# Reading an antibody interface on a hemerythrin-like protein

A histidine sits among the helices and loops of this site on the target, a hemerythrin-like domain-containing protein from Rubricoccus marinus. The binder is an antibody Fv. All structures and binding effects here are computed, not measured.

Target: MRGGMGEDMDTIHALLADHQAIERRVVDRSDGVETWTESDDPEVAARIREHVRQMDARLEDGRPIRRWDPLFAEIFEHADAITMEIEDTERGVRVVETSNDPYVVRLIQQHAHRAVSEFVDRGMDRAHEPTPLPEGY

Starting binder: VH: EVQLVESGGGLVQPGGSLRLSCAASGYADYEDETHWVRQAPGKGLEWVGMIDLVDGKTRFNPNFKDRFTISADTSKNTAYLQMNSLRAEDTAVYYCATDHDFIFTLIYWGQGTLVTVSS VL: DIQMTQSPSSLSASVGDRVTITCKSSQSLLNSKSKLNSLAWYQQKPGKAPKLLIYWASYLESGVPSRFSGSGSGTDFTLTISSLQPEDFATYYCQQTFDWPWTFGQGTKVEIK

The two are predicted to dock like this:
Amino acid sequence: MRGGMGEDMDTIHALLADHQAIERRVVDRSDGVETWTESDDPEVAARIREHVRQMDARLEDGRPIRRWDPLFAEIFEHADAITMEIEDTERGVRVVETSNDPYVVRLIQQHAHRAVSEFVDRGMDRAHEPTPLPEGY
Amino acid sequence: EVQLVESGGGLVQPGGSLRLSCAASGYADYEDETHWVRQAPGKGLEWVGMIDLVDGKTRFNPNFKDRFTISADTSKNTAYLQMNSLRAEDTAVYYCATDHDFIFTLIYWGQGTLVTVSS
Amino acid sequence: DIQMTQSPSSLSASVGDRVTITCKSSQSLLNSKSKLNSLAWYQQKPGKAPKLLIYWASYLESGVPSRFSGSGSGTDFTLTISSLQPEDFATYYCQQTFDWPWTFGQGTKVEIK
């Protein structure tokens, strides 16, 4: 048994396998991002909610994922500067991620657009690819 | 580009010890786990063990009866395989390889280092 | 330990042939939560490290030619090369990552006929 890392990764793998059932909307803020990640499939919706809370816990505990990905490595280096607010919706989750550091805001927005939205659109084929840091970062 | 480079292999007498190193560069600096896999001449692959670079926990193939230990120095991006009480059957090419957290398979491999245990 | 058995141990084939290699595990590799099988396929050429081809039984690693495919679930898995190319003559290994210790099949050598 792979321990706690394995449980989080099982949830991630299930979502990547079912990526076509996921709907996502991203709205940029001056201080971060607001996202809705939802599904008409109740099991997928429940896994989305579980996943978001698993990731919030990892940021809080300093337990990175995707350390080989330049964007994820940089995000976890600045985890203390990120605030995440999570609300359940009927079909999934609404998340607001913010920071007082404008450089971290750019990491948050890059993550939402160039990582998570692309994972939802392309599934595992995208998840194998690294995510570049924001331009000019 | 991710690169892993093993070193420390060589000729050693039975009962001896060797420490192998696996130096990582590129994105491999951020991998979650480092694994050791060996291959005796003309034989198949055998998983030796791993270290989780996040929490330092290790797992081993029970065939090695605690003769081997795995450690890491994350400040140097290097993992180590300490082999003690070496036997002739430990003669093999030793590879390090990394598992990343999205697929849980060994994606990046070094080119291996040869350990020969012979009198 | 989960035992992995490959079949055949070796085969001879010509460029252009379709090649099929099987792998059986001593227990199911199906993860009940993710619904994915923890099974990988590797290619190894002499003097070189193994190269990942397939993960989760059927997902093609980036940069691997589409003539490679994987299938199967539970205990029975197959690697297929749809039209063998000169660079495909190698030894192929399956591996389970379902439970510790991780284990490999014994290998299948694909040789020029």
């Amino acid at each position: 048994m792979r321990g706690g890392m394995g449980e989080d990764m099982d949830t991630i793998h299930a979502l990547l396998a079912d990526h076509q059932a996921i709907e996502r909307r991203v709205v940029d803020r001056s201080d971060g991002v607001e996202t809705w990640t939802e599904s008409d499939d109740p099991e997928v919706a429940a896994r989305i909610r579980e996943h978001v809370r698993q990731m919030d816990a990892r940021l809080e505990d300093g337990r990175p994922i995707r350390r080989w990905d330049p964007l994820f490595a940089e995000i976890f280096e600045h985890a203390d500067a990120i605030t995440m607010e999570i609300e359940d919706t009927e079909r999934g989750v609404r998340v607001v991620e913010t920071s007082n550091d404008p450089y971290v805001v750019r990491l948050i927005q890059q993550h939402a657009h160039r990582a998570v939205s692309e994972f939802v659109d392309r599934g595992m084929d995208r998840a194998h690819e690294p995510t570049p840091l924001p331009e000019g970062y | 580009e991710v690169q892993l480079v093993e070193s420390g292999g060589g000729l050693v007498q039975p009962g001896g010890s060797l420490r192998l190193s696996c130096a990582a560069s590129g994105y491999a600096d951020y991998e979650d786990e480092t694994h050791w896999v060996r291959q005796a001449p003309g034989k198949g692959l055998e998983w030796v063990g791993m270290i989780d670079l996040v929490d330092g926990k290790t797992r081993f193939n029970p065939n090695f009866k605690d003769r081997f230990t795995i450690s890491a120095d994350t400040s140097k991006n290097t993992a180590y395989l300490q082999m003690n009480s070496l036997r002739a059957e430990d003669t093999a090419v030793y590879y390090c390889a990394t598992d990343h957290d999205f697929i849980f398979t060994l994606i990046y491999w070094g080119q291996g280092t040869l350990v020969t245990v012979s009198s | 330990d989960i035992q992995m058995t490959q079949s055949p141990s070796s085969l001879s084939a010509s460029v252009g042939d379709r090649v099929t290699i099987t792998c059986k595990s001593s227990q199911s590799l199906l993860n009940s939560k993710s619904k994915l099988n923890s099974l990988a396929w590797y290619q190894q050429k002499p003097g070189k490290a193994p190269k990942l081809l397939i993960y989760w039984a059927s997902y093609l690693e980036s940069g691997v030619p589409s003539r490679f495919s994987g299938s199967g679930s539970g205990t029975d898995f197959t690697l297929t090369i749809s039209s063998l190319q000169p660079e495909d003559f190698a030894t192929y290994y399956c591996q389970q990552t379902f439970d510790w210790p991780w284990t490999f099949g014994q290998g299948t050598k694909v040789e020029i006929k």

Numbering runs sequentially along each chain, without an antibody numbering scheme. Each candidate is built from and compared with the incumbent, the best design so far.

## The first CDR loops and their neighbours

Q: Heavy-chain Tyr30 rests against target Arg67 and Ala73, and Asp32 against target Met5. If you tried p.Tyr30Pro with p.Asp32Lys, what would you anticipate for binding?

A: A predicted decline, so the incumbent stays. Neither replacement keeps a lasting contact, and proline may also constrain the loop.

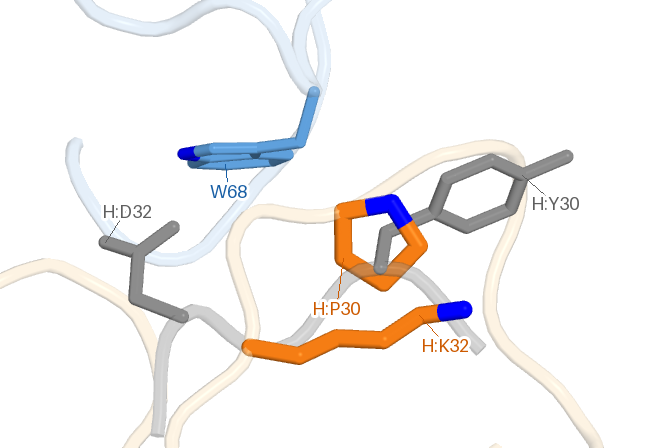
Heavy-chain p.Tyr30Pro and p.Asp32Lys near target Trp68, with the old binder laid onto the new pose, old side chains gray, new ones orange and target residues blue. Dashes in these pictures mark polar contacts in a single prediction; a bond that most other predictions lack is treated as absent in the text.

Q: Light-chain Ser38 has no stable contact with the target. Is p.Ser38Tyr a gain, a loss or neutral?

A: A predicted gain, and it is carried forward. Tyrosine meets target Arg2 and His13 and hydrogen-bonds to the histidine. It probably bridges a gap that serine is too short to cross.

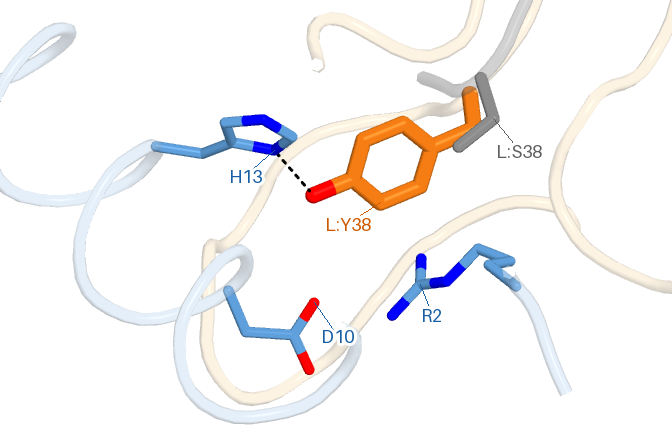
Light-chain p.Ser38Tyr with target Arg2, Asp10 and His13.

Q: Heavy-chain Tyr30 now touches target Trp68, while Phe102 contacts target Met9 and Arg66 and bonds to His13 through its backbone. Do p.Tyr30Phe and p.Phe102Glu tighten or loosen the modelled complex?

A: Neither, and the incumbent stays. Phe30 still meets Trp68, and Glu102 loses Arg66 but keeps Met9 and the backbone bond. A new hydrogen bond from light-chain Tyr38 to target Asp10 may compensate.

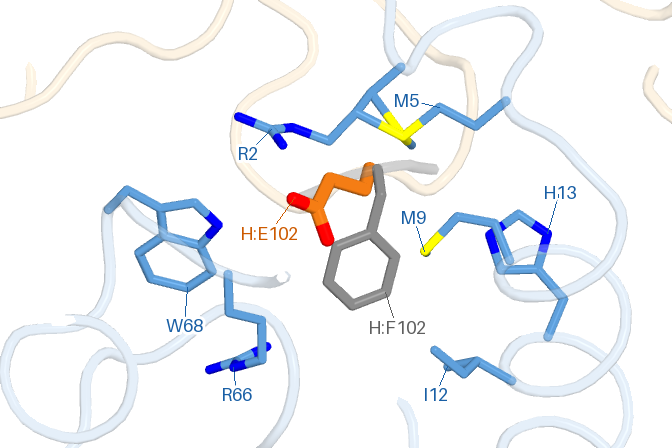
Heavy-chain p.Phe102Glu with target Met9, His13 and Arg66.

Q: Light-chain Ser34 lies against target Asp10, and Leu36 against target His13 and Ala17. What would you expect from p.Ser34Arg with p.Leu36Ile?

A: A large predicted decline, and both are dropped. The complex cannot be placed reliably, so its contacts offer no explanation. Crowding by arginine or by isoleucine's branch is only a guess.

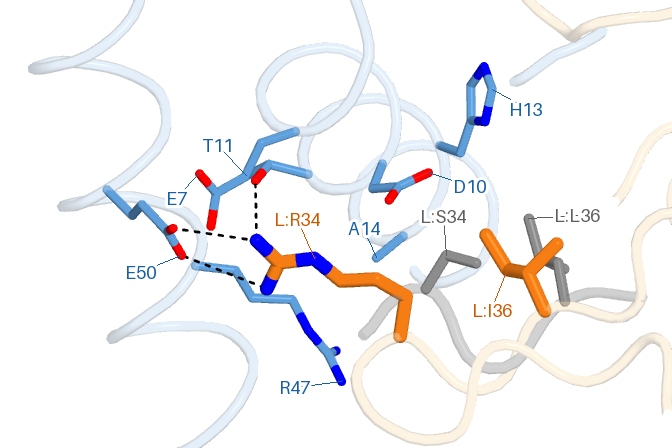
Light-chain p.Ser34Arg and p.Leu36Ile with target Asp10, His13 and Glu50.

Q: Heavy-chain Tyr27 contacts target Trp68 and Pro130, and Asp52 grazes target Gly4. Light-chain Trp100 touches target Arg2 and bonds to the Met1 backbone. How would you label heavy-chain p.Tyr27Trp and p.Asp52Glu with light-chain p.Trp100Gly?

A: Neutral in the model, so none is kept. Trp27 only brushes Trp68, Glu52 brushes Met1, and Gly100 loses contact. The hold on the target's amino terminus seems dispensable.

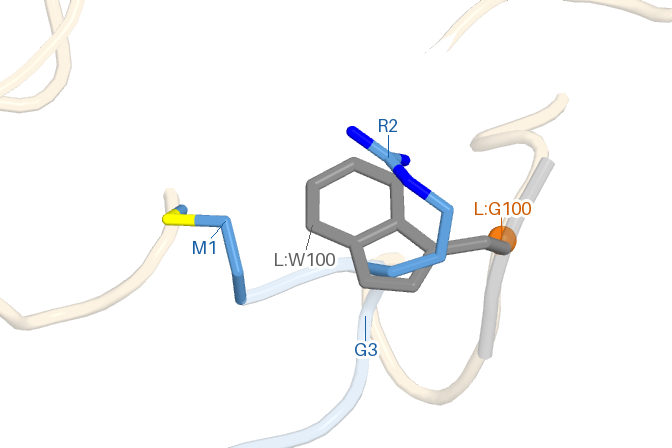
Light-chain p.Trp100Gly with target Met1, Arg2 and Gly3.

## CDR-H3 and the surrounding loops

Q: Heavy-chain Ile103 contacts target Met124 and His128, and light-chain Tyr38 engages target Arg2 and His13. Does the modelled complex tighten with heavy-chain p.Ile103Pro and light-chain p.Tyr38Phe?

A: It loosens, and the incumbent stays. Pro103 keeps only Met124. Phe38, lacking a hydroxyl, merely skims target Asp10 and His13, and heavy-chain Phe102 loses its backbone bond to His13. Either mutation could be responsible.

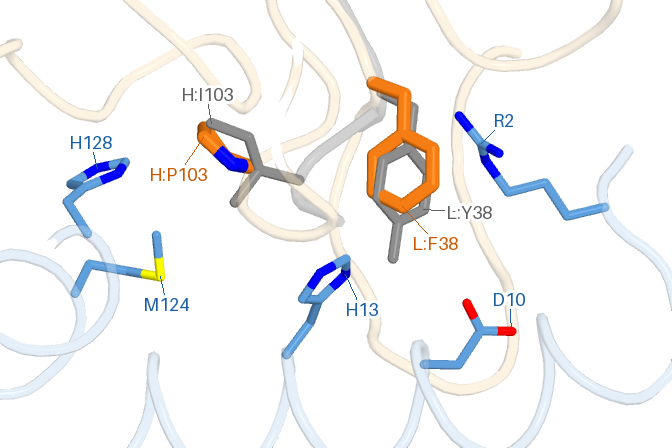
Light-chain p.Tyr38Phe and heavy-chain p.Ile103Pro with target His13, Met124 and His128.

Q: Heavy-chain Lys57 has no steady partner, and His100 touches target Trp68. Light-chain Lys33 contacts target Asp10 and Arg47 and forms a salt bridge with Glu50. What would you anticipate from heavy-chain p.Lys57Asp and p.His100Leu with light-chain p.Lys33His?

A: A predicted improvement, and all three are adopted. Leu100 stays against Trp68 and adds a backbone hydrogen bond to it. His33 gives up the salt bridge but adds target Glu7, while Asp57 remains unengaged. Leucine plausibly suits the indole ring, though no mutation is tested alone.

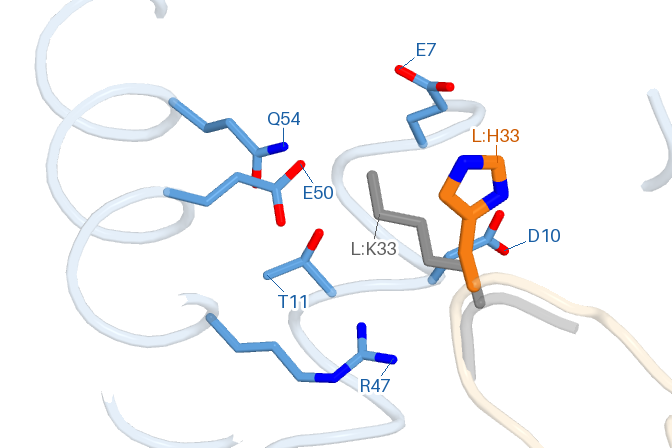
Light-chain p.Lys33His with target Glu7, Asp10, Arg47 and Glu50.

Q: Heavy-chain Asp29 grazes target Arg67 and Trp68, and Phe102 contacts target Met9, Ile12, His13 and Arg66. Light-chain Tyr59 touches target Ala17. Gain, loss or neutral: heavy-chain p.Asp29Thr and p.Phe102Asp with light-chain p.Tyr59Asn?

A: A predicted loss, so none is kept. Thr29 and Asn59 disengage, and Asp102 retains only Met9 and the backbone bond to His13. Aspartate may suit this oily patch poorly, but glutamate was tolerated, so the other losses may matter too.

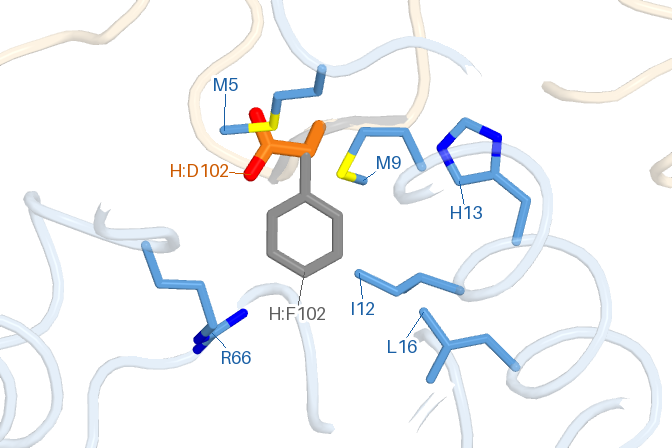
Heavy-chain p.Phe102Asp with target Met9, Ile12, His13 and Arg66.

Q: Heavy-chain Glu31 now lacks a partner, while Phe104 lies against target Arg2, Met9 and His13. Do p.Glu31Lys and p.Phe104Asn tighten or loosen the modelled complex?

A: They tighten it, and both join the incumbent. Asn104 leaves Met9, keeps His13 and hydrogen-bonds to Arg2, while Lys31 just reaches target Arg67. A small amide may suit these polar neighbours, although the credit cannot be divided.

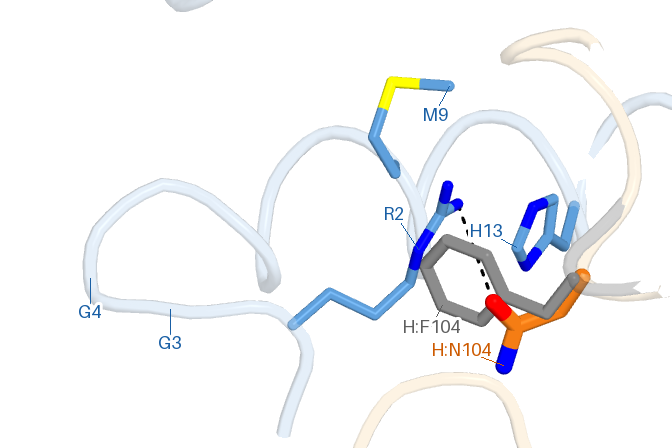
Heavy-chain p.Phe104Asn with target Arg2, Met9 and His13.

Q: Heavy-chain Tyr27 touches target Trp68 and Pro130, and the Leu53 backbone bonds to target Arg67. Phe102 nestles among target Met9, Ile12, Leu16, Ile65, Arg66, Phe119 and Ala127. What would you expect from p.Tyr27Arg, p.Leu53Tyr and p.Phe102Ser?

A: A predicted decline, and the incumbent stays. Arg27 keeps its neighbours and bonds to the target His128 backbone, while Tyr53 swaps its hydrogen bond for simple contact. Ser102 holds only Met9 and a backbone bond to His13, so the vacated hydrophobic pocket is a likely cost.

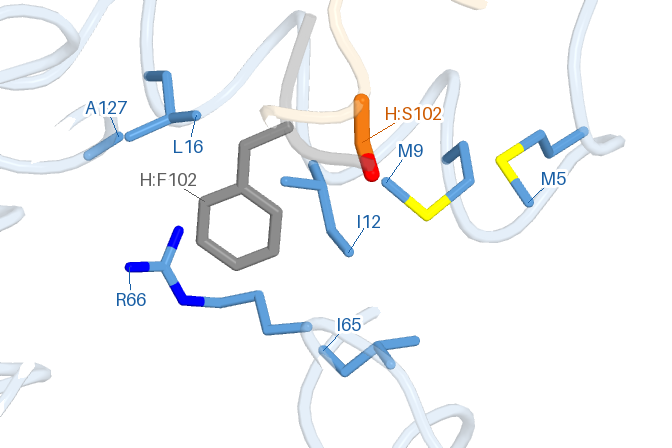
Heavy-chain p.Phe102Ser with target Met9, Ile12, Leu16 and Ile65.

Q: Heavy-chain Ala28 skims target Trp68, and light-chain Trp100 holds target Met1 and Arg2. How would you label heavy-chain p.Ala28Pro with light-chain p.Trp100Tyr?

A: A predicted loss, and both are dropped. Pro28 loses contact, and Tyr100 only grazes target Arg2 and Gly3. Since glycine was tolerated in place of Trp100, proline's effect on its loop is a reasonable suspect.

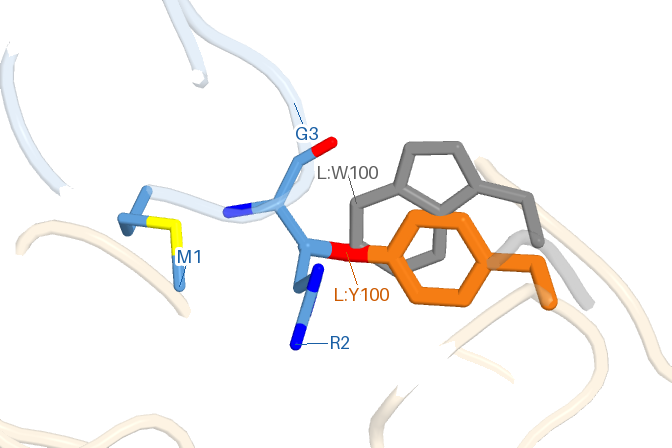
Light-chain p.Trp100Tyr with target Met1, Arg2 and Gly3.

## The flank around target Met124 and His128

Q: Heavy-chain Glu33 has no lasting contact, and Ile103 meets target Met124 and His128. Do p.Glu33Asp and p.Ile103Leu tighten or loosen the modelled complex?

A: Neither, so the incumbent stays. Leucine keeps both contacts, as befits a similar hydrophobic side chain. Asp33 brushes target Arg67, and a new salt bridge between that arginine and heavy-chain Asp52 brings no evident net benefit.

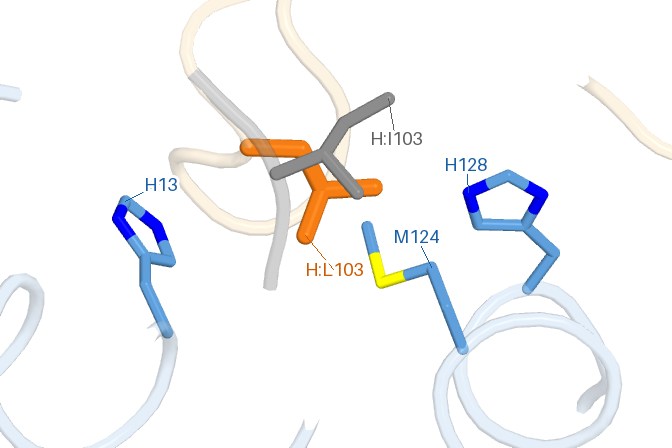
Heavy-chain p.Ile103Leu with target His13, Met124 and His128.

Q: Heavy-chain Asn104 bonds to target Arg2 and touches His13. Light-chain Trp56 covers target His13, Ala17 and Met124, and Tyr59 touches Ala17. What would you anticipate from heavy-chain p.Asn104Glu with light-chain p.Trp56Ile and p.Tyr59Pro?

A: A predicted decline, and none is kept. Glu104 contacts target Met9 and His13 but loses Arg2, despite their opposite charges. Ile56 and Pro59 fall away from the target, so lost aromatic coverage probably contributes.

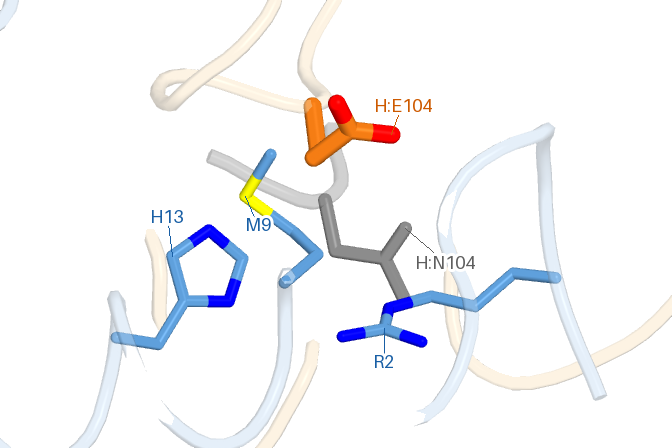
Heavy-chain p.Asn104Glu with target Arg2, Met9 and His13.

Q: Heavy-chain Tyr108 grazes target His128, and light-chain framework Tyr55 touches target Met124. Gain, loss or neutral: heavy-chain p.Tyr108Ser with light-chain p.Tyr55Asn?

A: A predicted gain, and both are adopted. Neither replacement contacts the target, but heavy-chain Asp101 gains a backbone bond to target Trp68, Phe102 reaches target Phe72, and Asn104 reaches target Met9. Removing bulk may let CDR-H3 settle more snugly.

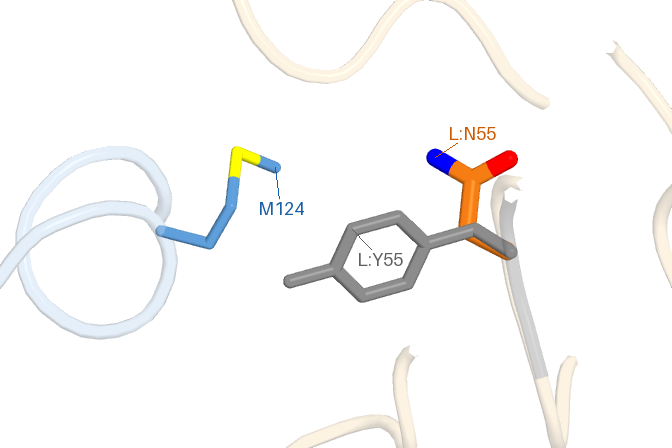
Light-chain p.Tyr55Asn with target Met124.

## CDR-L1 and the helix bearing target Asp10

Q: Light-chain Tyr38 now hydrogen-bonds to target Asp10 and His13. Does p.Tyr38Asn tighten or loosen the modelled complex?

A: It loosens it, so tyrosine stays. Asparagine reaches neither partner, and heavy-chain Asn104 loses its own bond to His13. Like serine, it seems polar enough but too short.

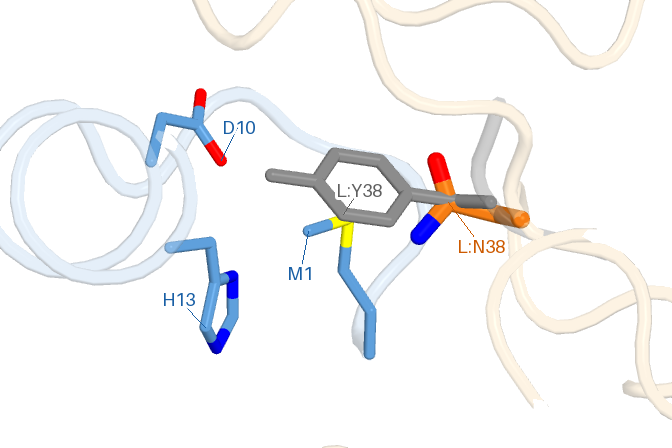
Light-chain p.Tyr38Asn with target Met1, Asp10 and His13.

Q: Light-chain Ser34 sits against target Asp10. What would you expect from p.Ser34His?

A: A predicted decline, and it is dropped. His34 touches target Asp10, Thr11 and Ala14, but light-chain His33 loses Asp10 and Thr11, including a hydrogen bond. The larger side chain seems to displace its neighbour.

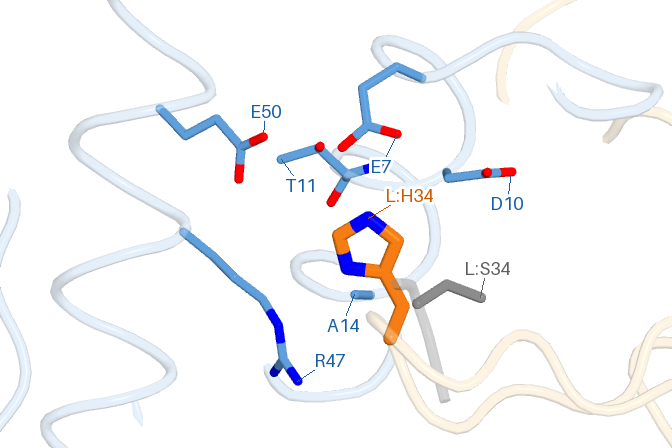
Light-chain p.Ser34His with target Asp10, Thr11 and Ala14.

Q: Heavy-chain Tyr27 still contacts target Trp68 and Pro130, and light-chain Ser34 target Asp10. How would you label heavy-chain p.Tyr27Ser with light-chain p.Ser34Gly?

A: A predicted gain, and both are kept. Neither new residue holds the target, but light-chain Asn31 shifts its hydrogen bond to the Asp10 backbone, Ser32 bonds to Asp10, and His33 reaches target Ala14. Heavy-chain Lys31 also escapes the like charge of target Arg67. Glycine may let CDR-L1 lie closer, though either mutation could contribute.

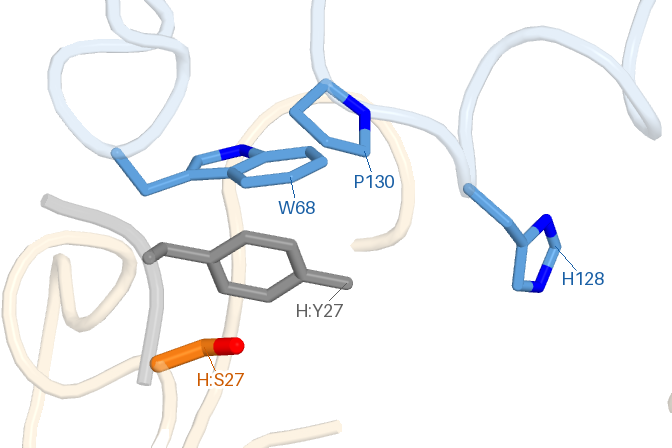
Heavy-chain p.Tyr27Ser with target Trp68, His128 and Pro130.

## The whole interface

That last candidate is the overall best, predicted to bind far better than the starting design, with a confidently modelled interface. It carries heavy-chain p.Tyr27Ser, p.Glu31Lys, p.Lys57Asp, p.His100Leu, p.Phe104Asn and p.Tyr108Ser, and light-chain p.Lys33His, p.Ser34Gly, p.Ser38Tyr and p.Tyr55Asn.

Final binder: VH: EVQLVESGGGLVQPGGSLRLSCAASGSADYKDETHWVRQAPGKGLEWVGMIDLVDGDTRFNPNFKDRFTISADTSKNTAYLQMNSLRAEDTAVYYCATDLDFINTLISWGQGTLVTVSS VL: DIQMTQSPSSLSASVGDRVTITCKSSQSLLNSHGKLNYLAWYQQKPGKAPKLLINWASYLESGVPSRFSGSGSGTDFTLTISSLQPEDFATYYCQQTFDWPWTFGQGTKVEIK

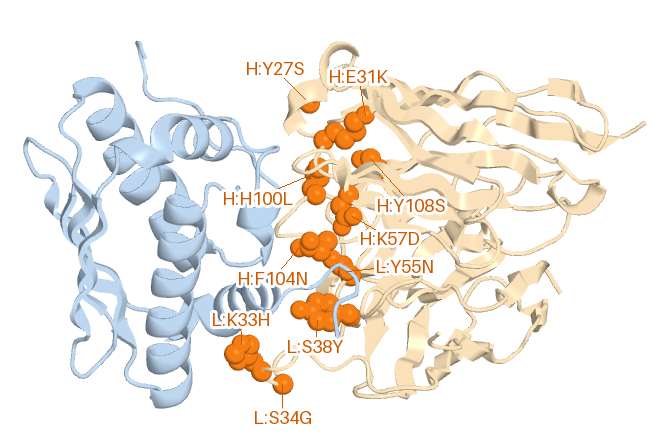
The final complex, with the target pale blue, the binder pale orange and side chains that differ from the start as orange spheres.

The predictions favor a binder centred on target His13 and Asp10. The clearest requirement is light-chain Tyr38, whose length and hydroxyl let it bond to both. Light-chain Asn31, Ser32 and His33 add hydrogen bonds along that helix, and a small amide at heavy-chain 104 also serves His13.

In CDR-H3, the modelled interface favors Phe102 against target Met9, Ile12, Ile65 and Phe119, although glutamate was tolerated in one pairing. Leu100 covers target Trp68, Asp101 bonds to target Arg66 and Trp68, and either isoleucine or leucine suits position 103 beside target His128. Light-chain Trp56 and Tyr59 provide aromatic cover for target Met124.

The predictions favor keeping light-chain 34 tiny, and small residues at heavy-chain 27 and 108 and light-chain 55 accompany gains. They argue against bulk at light-chain 34 and short side chains at light-chain 38. Every candidate that introduced a loop proline also fared worse in the model, though always alongside other mutations.